Client: How does a binder grip a surface where greasy side chains sit right beside acidic ones, which resist being buried without a partner? My target is a bacterial toxin-antitoxin protein, a cytotoxic translational repressor, and my binder is a nanobody.

Target sequence: MTWTVILTGRAYKQLKKLPTTIQDLADAAIHDLEAAGPKPMGWDVRKTGDDEYRLRLTYRYRMRYRVVGGQLQIEVFYLGHRKDAYR

Starting nanobody: QVQLQESGGGLVQPGGSLRLSCAASGFILNLRAVGWFRQAPGKEREFVAASNLFRDTTNYADSVKGRFTISTDNAKNTVYLQMNSLNSGDTAVYYCAAGGLGSRDPSAPSSYYYWGQGTQVTVSS

The two are predicted to dock like this:
């Protein structure tokens, strides 16, 4: 079963500003979300709300996303430094 | 579900032209590398062309440079391969492929996560 992953306009802009090594990690994470859904094996994922999750890309960088519409769709709404992830 | 569907293949005379289309569903093309590969009978799948809209890059195999053009239509979520000046060496099944946002080698099949079923192009005199 394959999940559709989309990025908000904000998350897309954040992704473009990240170092290329972090962009590559985000790409790998997005691919694994597409294959396995919101809790892919091999990533440090924590549930942060009813349909919200936080995935650790590195010590410093986080991806936040939500399951939308009760469907096989995930919306990434944050990509950036851990210190700003919840502001 | 992510799907890629090629169309536009067929039989063409040497020197002729074809335009291949690849319609994507289940994802947005402008977030991904997209490419065309081809495979003739008994040969390895070979790189033809790729476009990465996120990184604003375009790449062609030397054998098709100047004759083939890859393009995209974001409104239709479709990638195209315009093939001009076709010769017998272009006869193959053409595959559309989509990868990720990374900086991976666009000419390597391992850089691509999703593949279409293929469309046959035959150049015969």
């Amino acid at each position: 079963m394959t999940w559709t992953v989309i990025l908000t306009g904000r998350a897309y802009k954040q992704l473009k500003k990240l170092p290329t090594t972090i962009q590559d990690l985000a790409d790998a994470a997005i691919h694994d979300l597409e294959a396995a859904g919101p809790k892919p094996m091999g990533w440090d994922v924590r549930k942060t709300g009813d349909d919200e999750y936080r995935l650790r890309l590195t010590y410093r960088y986080r991806m936040r996303y939500r399951v939308v519409g009760g469907q096989l769709q995930i919306e990434v709404f944050y990509l950036g430094h851990r210190k700003d992830a919840y502001r | 579900q992510v799907q890629l569907q090629e169309s536009g293949g067929g039989l063409v005379q040497p020197g002729g032209s074809l335009r291949l289309s690849c319609a994507a569903s289940g994802f947005i093309l402008n977030l991904r590398a997209v490419g065309w590969f081809r495979q003739a009978p008994g040969k390895e799948r070979e790189f033809v062309a790729a476009s990465n809209l996120f990184r604003d890059t375009t790449n062609y195999a030397d054998s098709v440079k100047g004759r083939f053009t890859i393009s995209t239509d974001n409104a239709k979520n479709t990638v195209y391969l315009q093939m001009n000046s076709l010769n017998s060496g272009d006869t193959a099944v053409y595959y559309c492929a989509a990868g990720g946002l990374g900086s991976r080698d666009p000419s390597a099949p391992s850089s691509y996560y999703y593949w279409g079923q293929g469309t046959q192009v035959t150049v015969s005199s």

Consultant: In principle, it covers the greasy parts and offers the acids hydrogen bonds or positive charges. Here the target's helices present Tyr12, Leu15 and Ile30 alongside Asp24, Asp27 and Glu34. All structures and outcomes I describe are computed, with no experiment behind them. Numbering runs sequentially along each chain, without an antibody scheme.

Client: Mutations are always in the nanobody, each mutant built on the best design so far. Leu31 in CDR1 rests on target Tyr12, and Ser103 in CDR3 hydrogen-bonds to target Asp24 through backbone. Would Leu31→Ile + Ser103→Asn be a predicted upgrade for binding?

Consultant: No, a downgrade. The mutant has no reliable pose, so its contacts are unknown. Isoleucine's earlier branching or asparagine's extra bulk may spoil the fit.

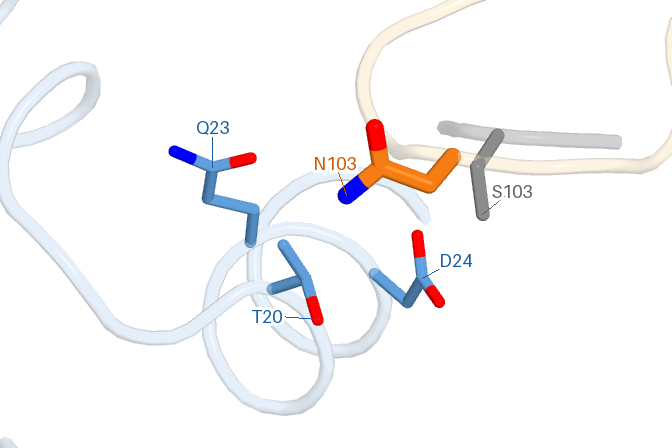
Ser103→Asn near target Thr20, Gln23 and Asp24, with the old side chain gray, the new one orange and target residues blue. Throughout, dashed lines are the polar contacts of just the one model drawn; some don't hold up in repeat predictions, and the text doesn't count them.

Client: Phe54 in CDR2 lies against target Tyr12, Leu15, Lys16 and Gln23. Leu101 in CDR3 touches target Leu15 and Asp27, with a backbone hydrogen bond to the latter. If I introduce Phe54→Tyr + Leu101→Tyr, does predicted binding go down?

Consultant: No, it holds about steady. Tyr54 keeps target Leu15 and Lys16 and hydrogen-bonds to the Lys16 backbone, but leaves Tyr12 and Gln23. Tyr101 keeps the backbone bond and packs against target Tyr12, Leu15 and Ile30. Gains and losses may cancel, and the starting design stays.

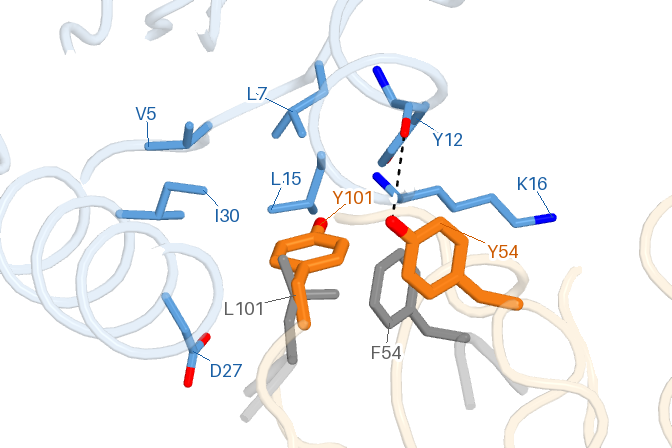
Phe54→Tyr + Leu101→Tyr among target Tyr12, Leu15, Lys16, Asp27 and Ile30.

Client: Arg32 in CDR1 forms a salt bridge with target Glu34. What is the expected effect of Arg32→His + Phe54→Ala?

Consultant: It is expected to diminish binding, and no convincing complex emerges. Histidine is shorter and mostly neutral, while alanine removes the ring covering target Leu15. Either could be responsible.

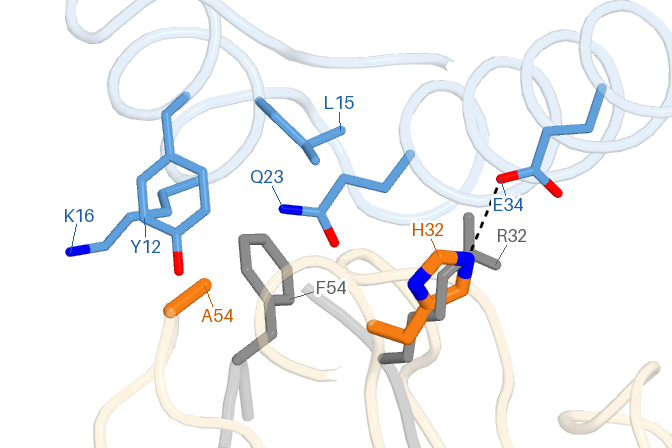
Arg32→His + Phe54→Ala with target Tyr12, Leu15, Lys16, Gln23 and Glu34.

Client: Arg55 in CDR2 hydrogen-bonds to target Gln23 and pairs with Asp24. Tyr113 in CDR3 hydrogen-bonds to target Asp27 and leans on His31. Suppose someone swaps in Arg55→Ala + Tyr113→Arg. Is that an upgrade?

Consultant: No, a predicted downgrade, with the placement uncertain. Arginine near target Asp27 sounds attractive, but presumably cannot make up for losing both a salt bridge and an aromatic ring.

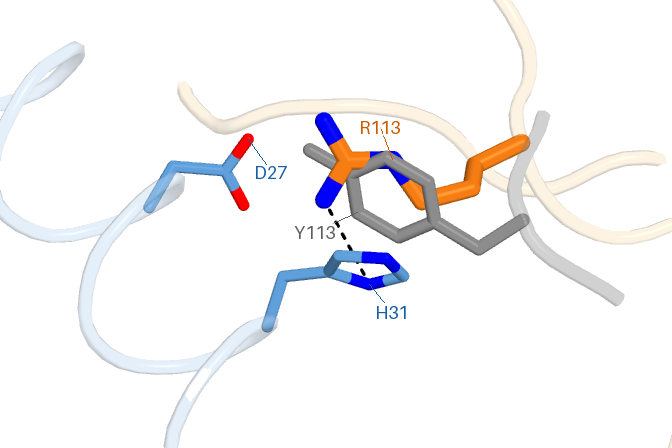
Tyr113→Arg beside target Asp27 and His31.

Client: Tyr114 in CDR3 hydrogen-bonds to target Glu34. If I introduce Arg55→Trp + Tyr114→Phe, does binding go down?

Consultant: Yes, it is predicted to drop, and no pose is trustworthy. Tryptophan has no charge for target Asp24 and phenylalanine no hydroxyl for Glu34, so both acids may lose partners.

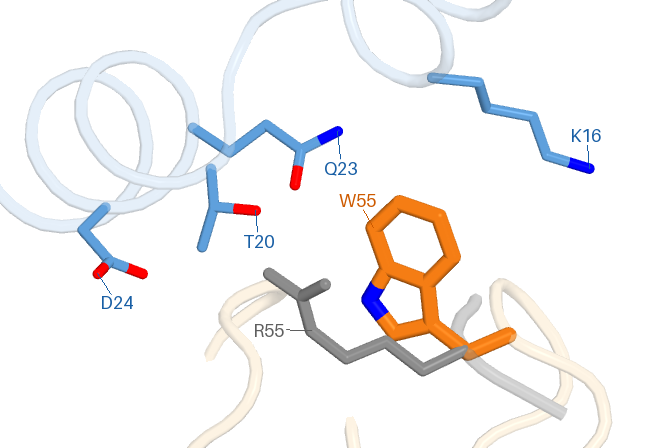
Arg55→Trp near target Lys16, Thr20, Gln23 and Asp24.

Client: Back to the Arg32 salt bridge and the Phe54 packing. What should I expect from Arg32→His + Phe54→Trp?

Consultant: Weaker predicted binding, without a settled pose. Histidine fares poorly beside both a small and a large residue 54, which casts suspicion on it, though both replacements for Phe54 could also be misfits.

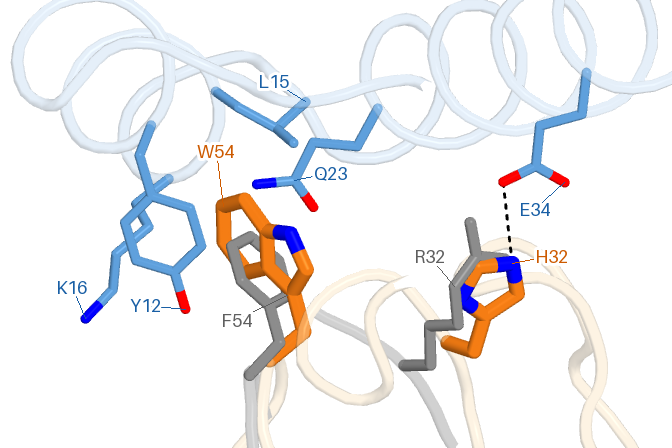
Arg32→His + Phe54→Trp with target Tyr12, Leu15, Lys16 and Glu34.

Client: Leu101 and Tyr113 both contact target Asp27. Would Leu101→Thr + Tyr113→Asp be an upgrade?

Consultant: No, a modelled downgrade, with no dependable docking. Threonine offers target Leu15 less greasy surface, and the new aspartate probably repels Asp27.

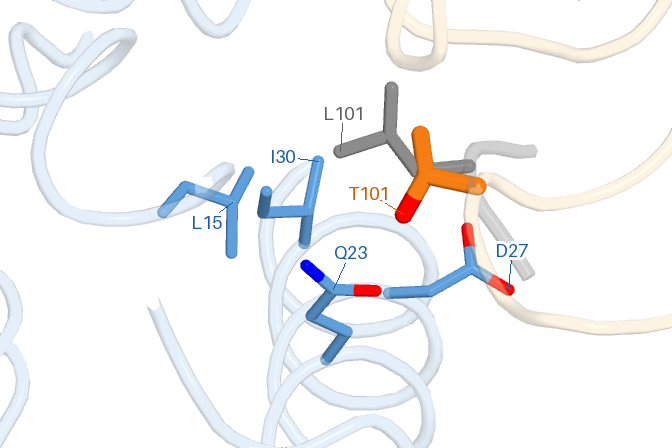
Leu101→Thr near target Leu15, Gln23, Asp27 and Ile30.

Client: Gly100 in CDR3 only grazes target Asp27, while Arg55 pairs with Asp24. With Arg55→Trp + Gly100→Asn, does binding go down?

Consultant: Yes, the prediction drops and the pose is unresolved. Tryptophan again removes the charge, and asparagine may crowd a loop that relies on glycine's flexibility.

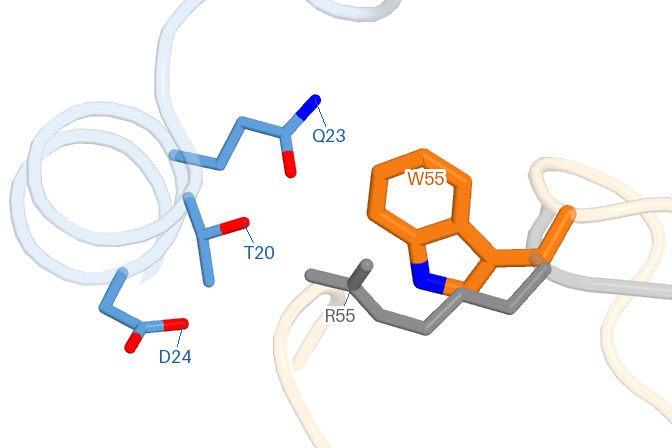
Arg55→Trp beside target Thr20, Gln23 and Asp24.

Client: Arg32 and Tyr114 share target Glu34. Briefly, what is the expected effect of Arg32→Leu + Tyr114→Arg?

Consultant: It is expected to diminish binding, and the complex is ill defined. The positive charge moves from 32 to 114, and my inference is that its placement matters, or that the tyrosine is missed.

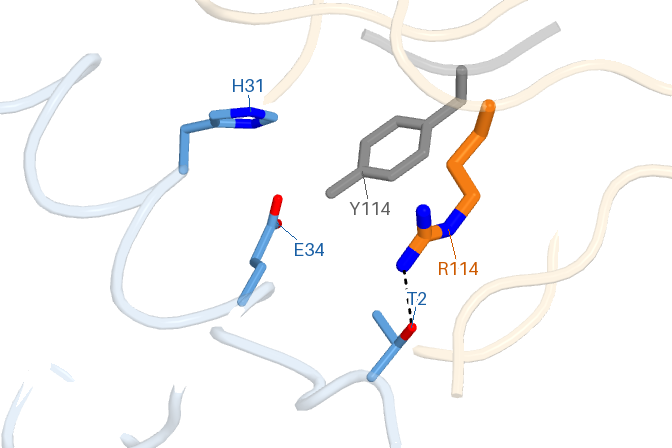
Tyr114→Arg near target Thr2, His31 and Glu34.

Client: Leu31 rests on target Tyr12, and Gly102 in CDR3 just brushes target Asp24 and Asp27. Is Leu31→Ile + Gly102→Glu an upgrade?

Consultant: No, a predicted downgrade, lacking a credible pose. Glutamate would sit against like charges, although Ile31 has now appeared in two weaker mutants and may share the blame.

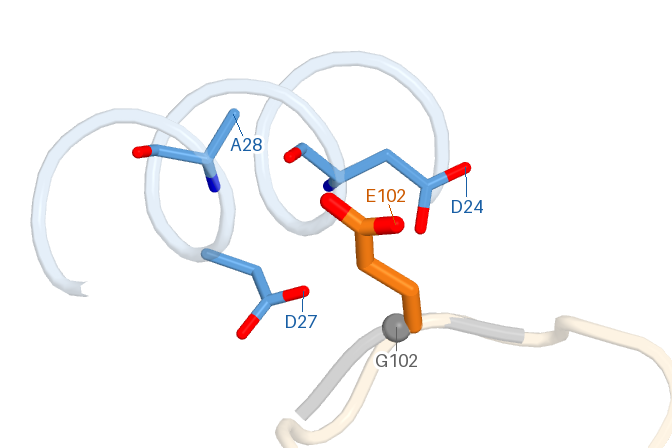
Gly102→Glu laid onto the earlier design's pose, near target Asp24, Asp27 and Ala28.

Client: Neither Leu29 in CDR1 nor Ala108 in CDR3 makes lasting contact with the target. If I introduce Leu29→Pro + Ala108→Val, does binding go down?

Consultant: Yes, it drops in the prediction, with no clear pose. Contacts don't explain this; proline might distort CDR1.

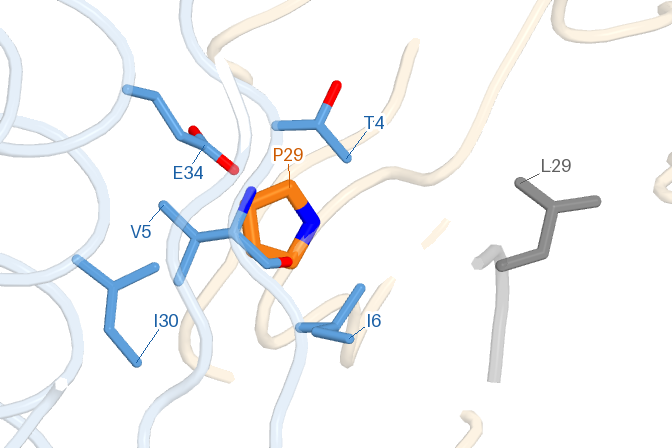
Leu29→Pro laid onto the earlier design's pose, near target Thr4, Val5 and Ile6.

Client: Again Arg32 faces target Glu34, and Phe54 covers the patch around Leu15. What is expected of Arg32→Met + Phe54→Trp?

Consultant: Diminished predicted binding, with the arrangement in doubt. Methionine is long but uncharged, and tryptophan may be too bulky. The mutant cannot separate those explanations.

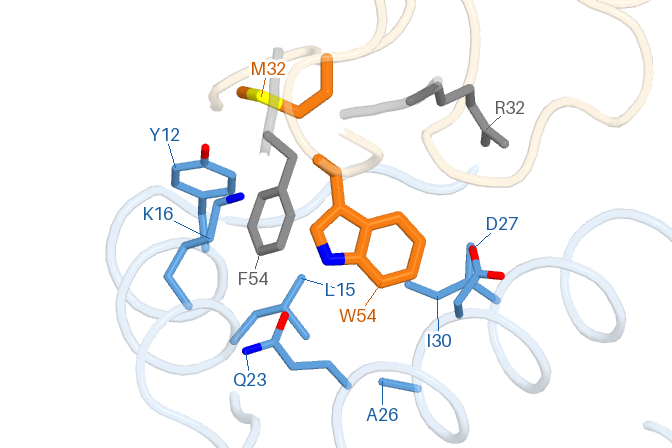
Arg32→Met + Phe54→Trp with target Tyr12, Leu15, Lys16 and Gln23.

Client: Leu101 sits on target Leu15 and Asp27, and Gly102 skims Asp24 and Asp27. Suppose someone swaps in Leu101→Phe + Gly102→Ala. Is that an upgrade?

Consultant: Yes, a large predicted upgrade, and this becomes the best design so far. Phe101 spans target Leu15, Gln23, Ala26 and Asp27 and keeps the backbone bond. Ala102 packs against target Asp24 and Asp27, adding its own backbone bond to Asp27. Together they probably fill the space along the helix more snugly.

Elsewhere, binder Asn30 gains a backbone bond with target Tyr12, binder Leu31 reaches target Leu7, and binder Arg104 pairs with target Asp24. Binder Arg55 and Tyr113 lose their hydrogen bonds to target Gln23 and Asp27, respectively.

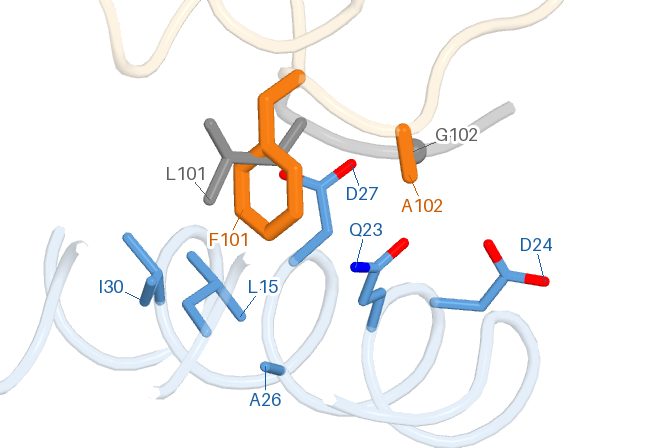
Leu101→Phe + Gly102→Ala against target Leu15, Gln23, Asp24, Ala26 and Asp27.

Client: Asn30 in CDR1 now packs and bonds with target Tyr12, and Phe101 has that broad footprint. If I introduce Asn30→Gly + Phe101→Val, does binding go down?

Consultant: Yes, it is predicted to drop. Gly30 loses touch with the target, and Val101 keeps only target Leu15 and the Asp27 backbone bond. Binder Arg55 regains target Gln23, but binder Leu31 leaves target Leu7, among other shifts. Smaller side chains probably leave gaps.

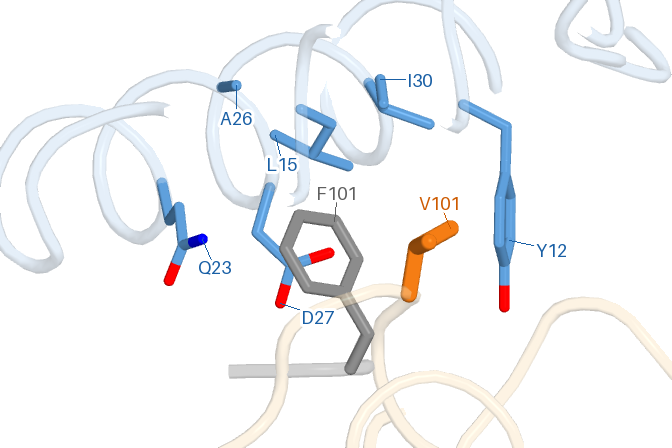
Phe101→Val near target Leu15, Gln23, Ala26 and Asp27.

Client: Phe101 still spans that helix surface, and Tyr114 bonds to target Glu34. What is the expected effect of Phe101→Ile + Tyr114→Gly?

Consultant: It is expected to diminish binding. Ile101 retains target Leu15 and Asp27 but misses Gln23 and Ala26, and Gly114 has no stable contact. Both losses plausibly matter.

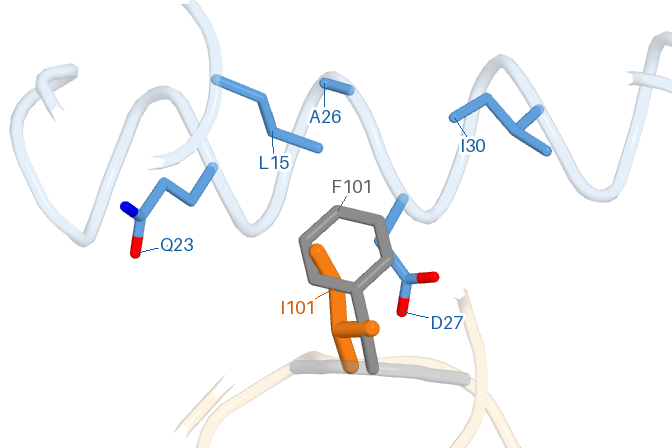
Phe101→Ile near target Leu15, Gln23, Ala26 and Asp27.

Client: Arg32 pairs with target Glu34, while Asp56 in CDR2 has no regular contact. Would Arg32→Lys + Asp56→Gly be an upgrade?

Consultant: Yes, a predicted upgrade, making this the best design so far. Lys32 preserves the salt bridge, Gly56 stays off the target, and binder Phe101 slips off target Ala26. The contacts don't explain the gain. Shedding a negative charge near an acidic site, or relaxing CDR2, might help.

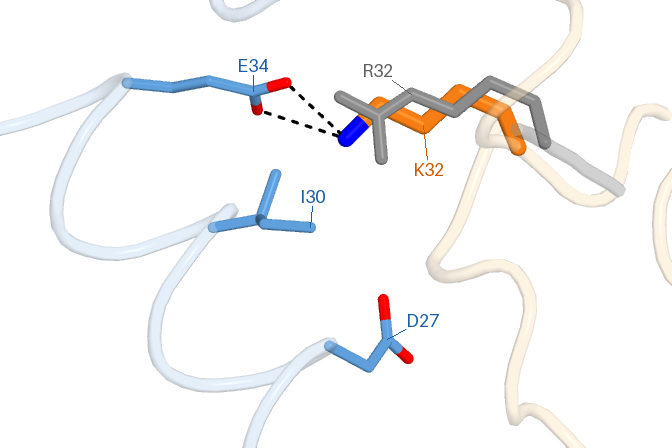
Arg32→Lys with target Asp27, Ile30 and Glu34.

Client: Gly26 in CDR1 lightly touches target Thr2, Trp3 and Thr4, and Phe101 covers target Leu15, Gln23 and Asp27. With Gly26→Gln + Phe101→Glu, does binding go down?

Consultant: Yes, predicted binding drops sharply, and no reliable pose remains. Glutamate likely buries a charge against target Leu15, beside acidic Asp27. Glutamine may also crowd the target's N-terminal end.

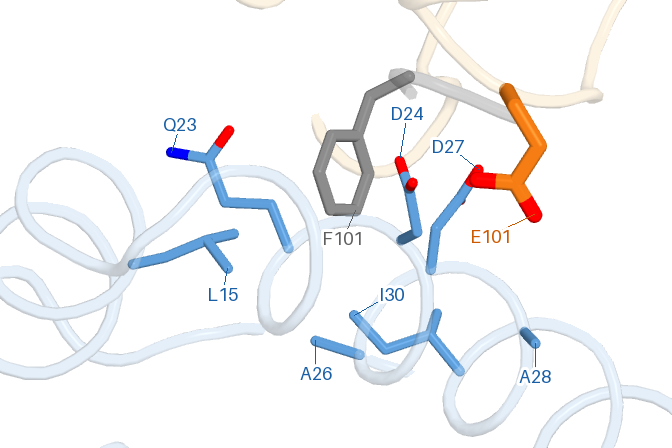
Phe101→Glu laid onto the earlier design's pose, near target Leu15, Gln23, Asp24 and Asp27.

Client: By now Asn30 only grazes target Tyr12, and Asp105 in CDR3 makes no persistent contact. What is the expected effect of Asn30→Ile + Asp105→Arg?

Consultant: It is expected to enhance binding, so both mutations are kept. Ile30 packs against target Tyr12, a natural match for a greasy side chain. Arg105 has no lasting contact, but its charge may suit the acidic site from a distance. Neither can be credited alone.

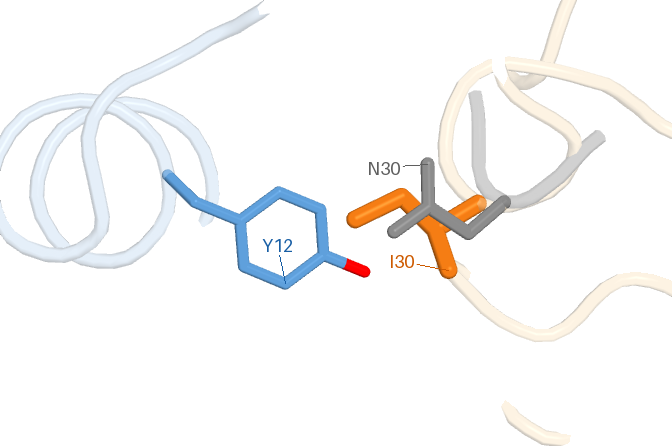
Asn30→Ile beside target Tyr12.

Client: Which design comes out best overall?

Consultant: That last one, carrying Asn30→Ile + Arg32→Lys + Asp56→Gly + Leu101→Phe + Gly102→Ala + Asp105→Arg. It is predicted to bind far better than the start, with a confidently modelled interface.

Final nanobody: QVQLQESGGGLVQPGGSLRLSCAASGFILILKAVGWFRQAPGKEREFVAASNLFRGTTNYADSVKGRFTISTDNAKNTVYLQMNSLNSGDTAVYYCAAGGFASRRPSAPSSYYYWGQGTQVTVSS

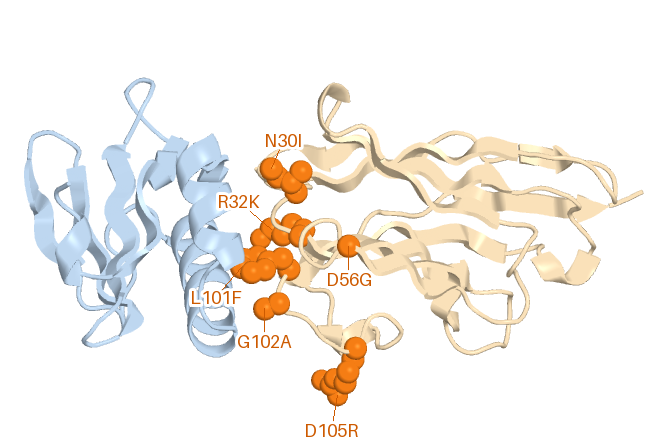
The final complex, with the target pale blue, the binder pale orange and side chains that differ from the start as orange spheres.

Client: So what does this target want from a binder?

Consultant: The predictions favor greasy cover for target Leu7, Tyr12 and Leu15, supplied by binder Ile30, Leu31, Phe54 and Phe101. Small Ala102 fits beside that last ring, and both make backbone bonds with target Asp27. Around this core, they favor partners for the acids: binder Arg104 for target Asp24, and a positive residue at binder 32 plus Tyr114 for target Glu34. Binder Tyr113 and Tyr114 also cover target His31.

They disfavor acids at binder 101, 102 or 113, smaller side chains at 101, alanine or tryptophan at 54, and losing the charge at 32 or, in the starting design, at 55. Because every mutant pairs two mutations, each of these preferences is an inference.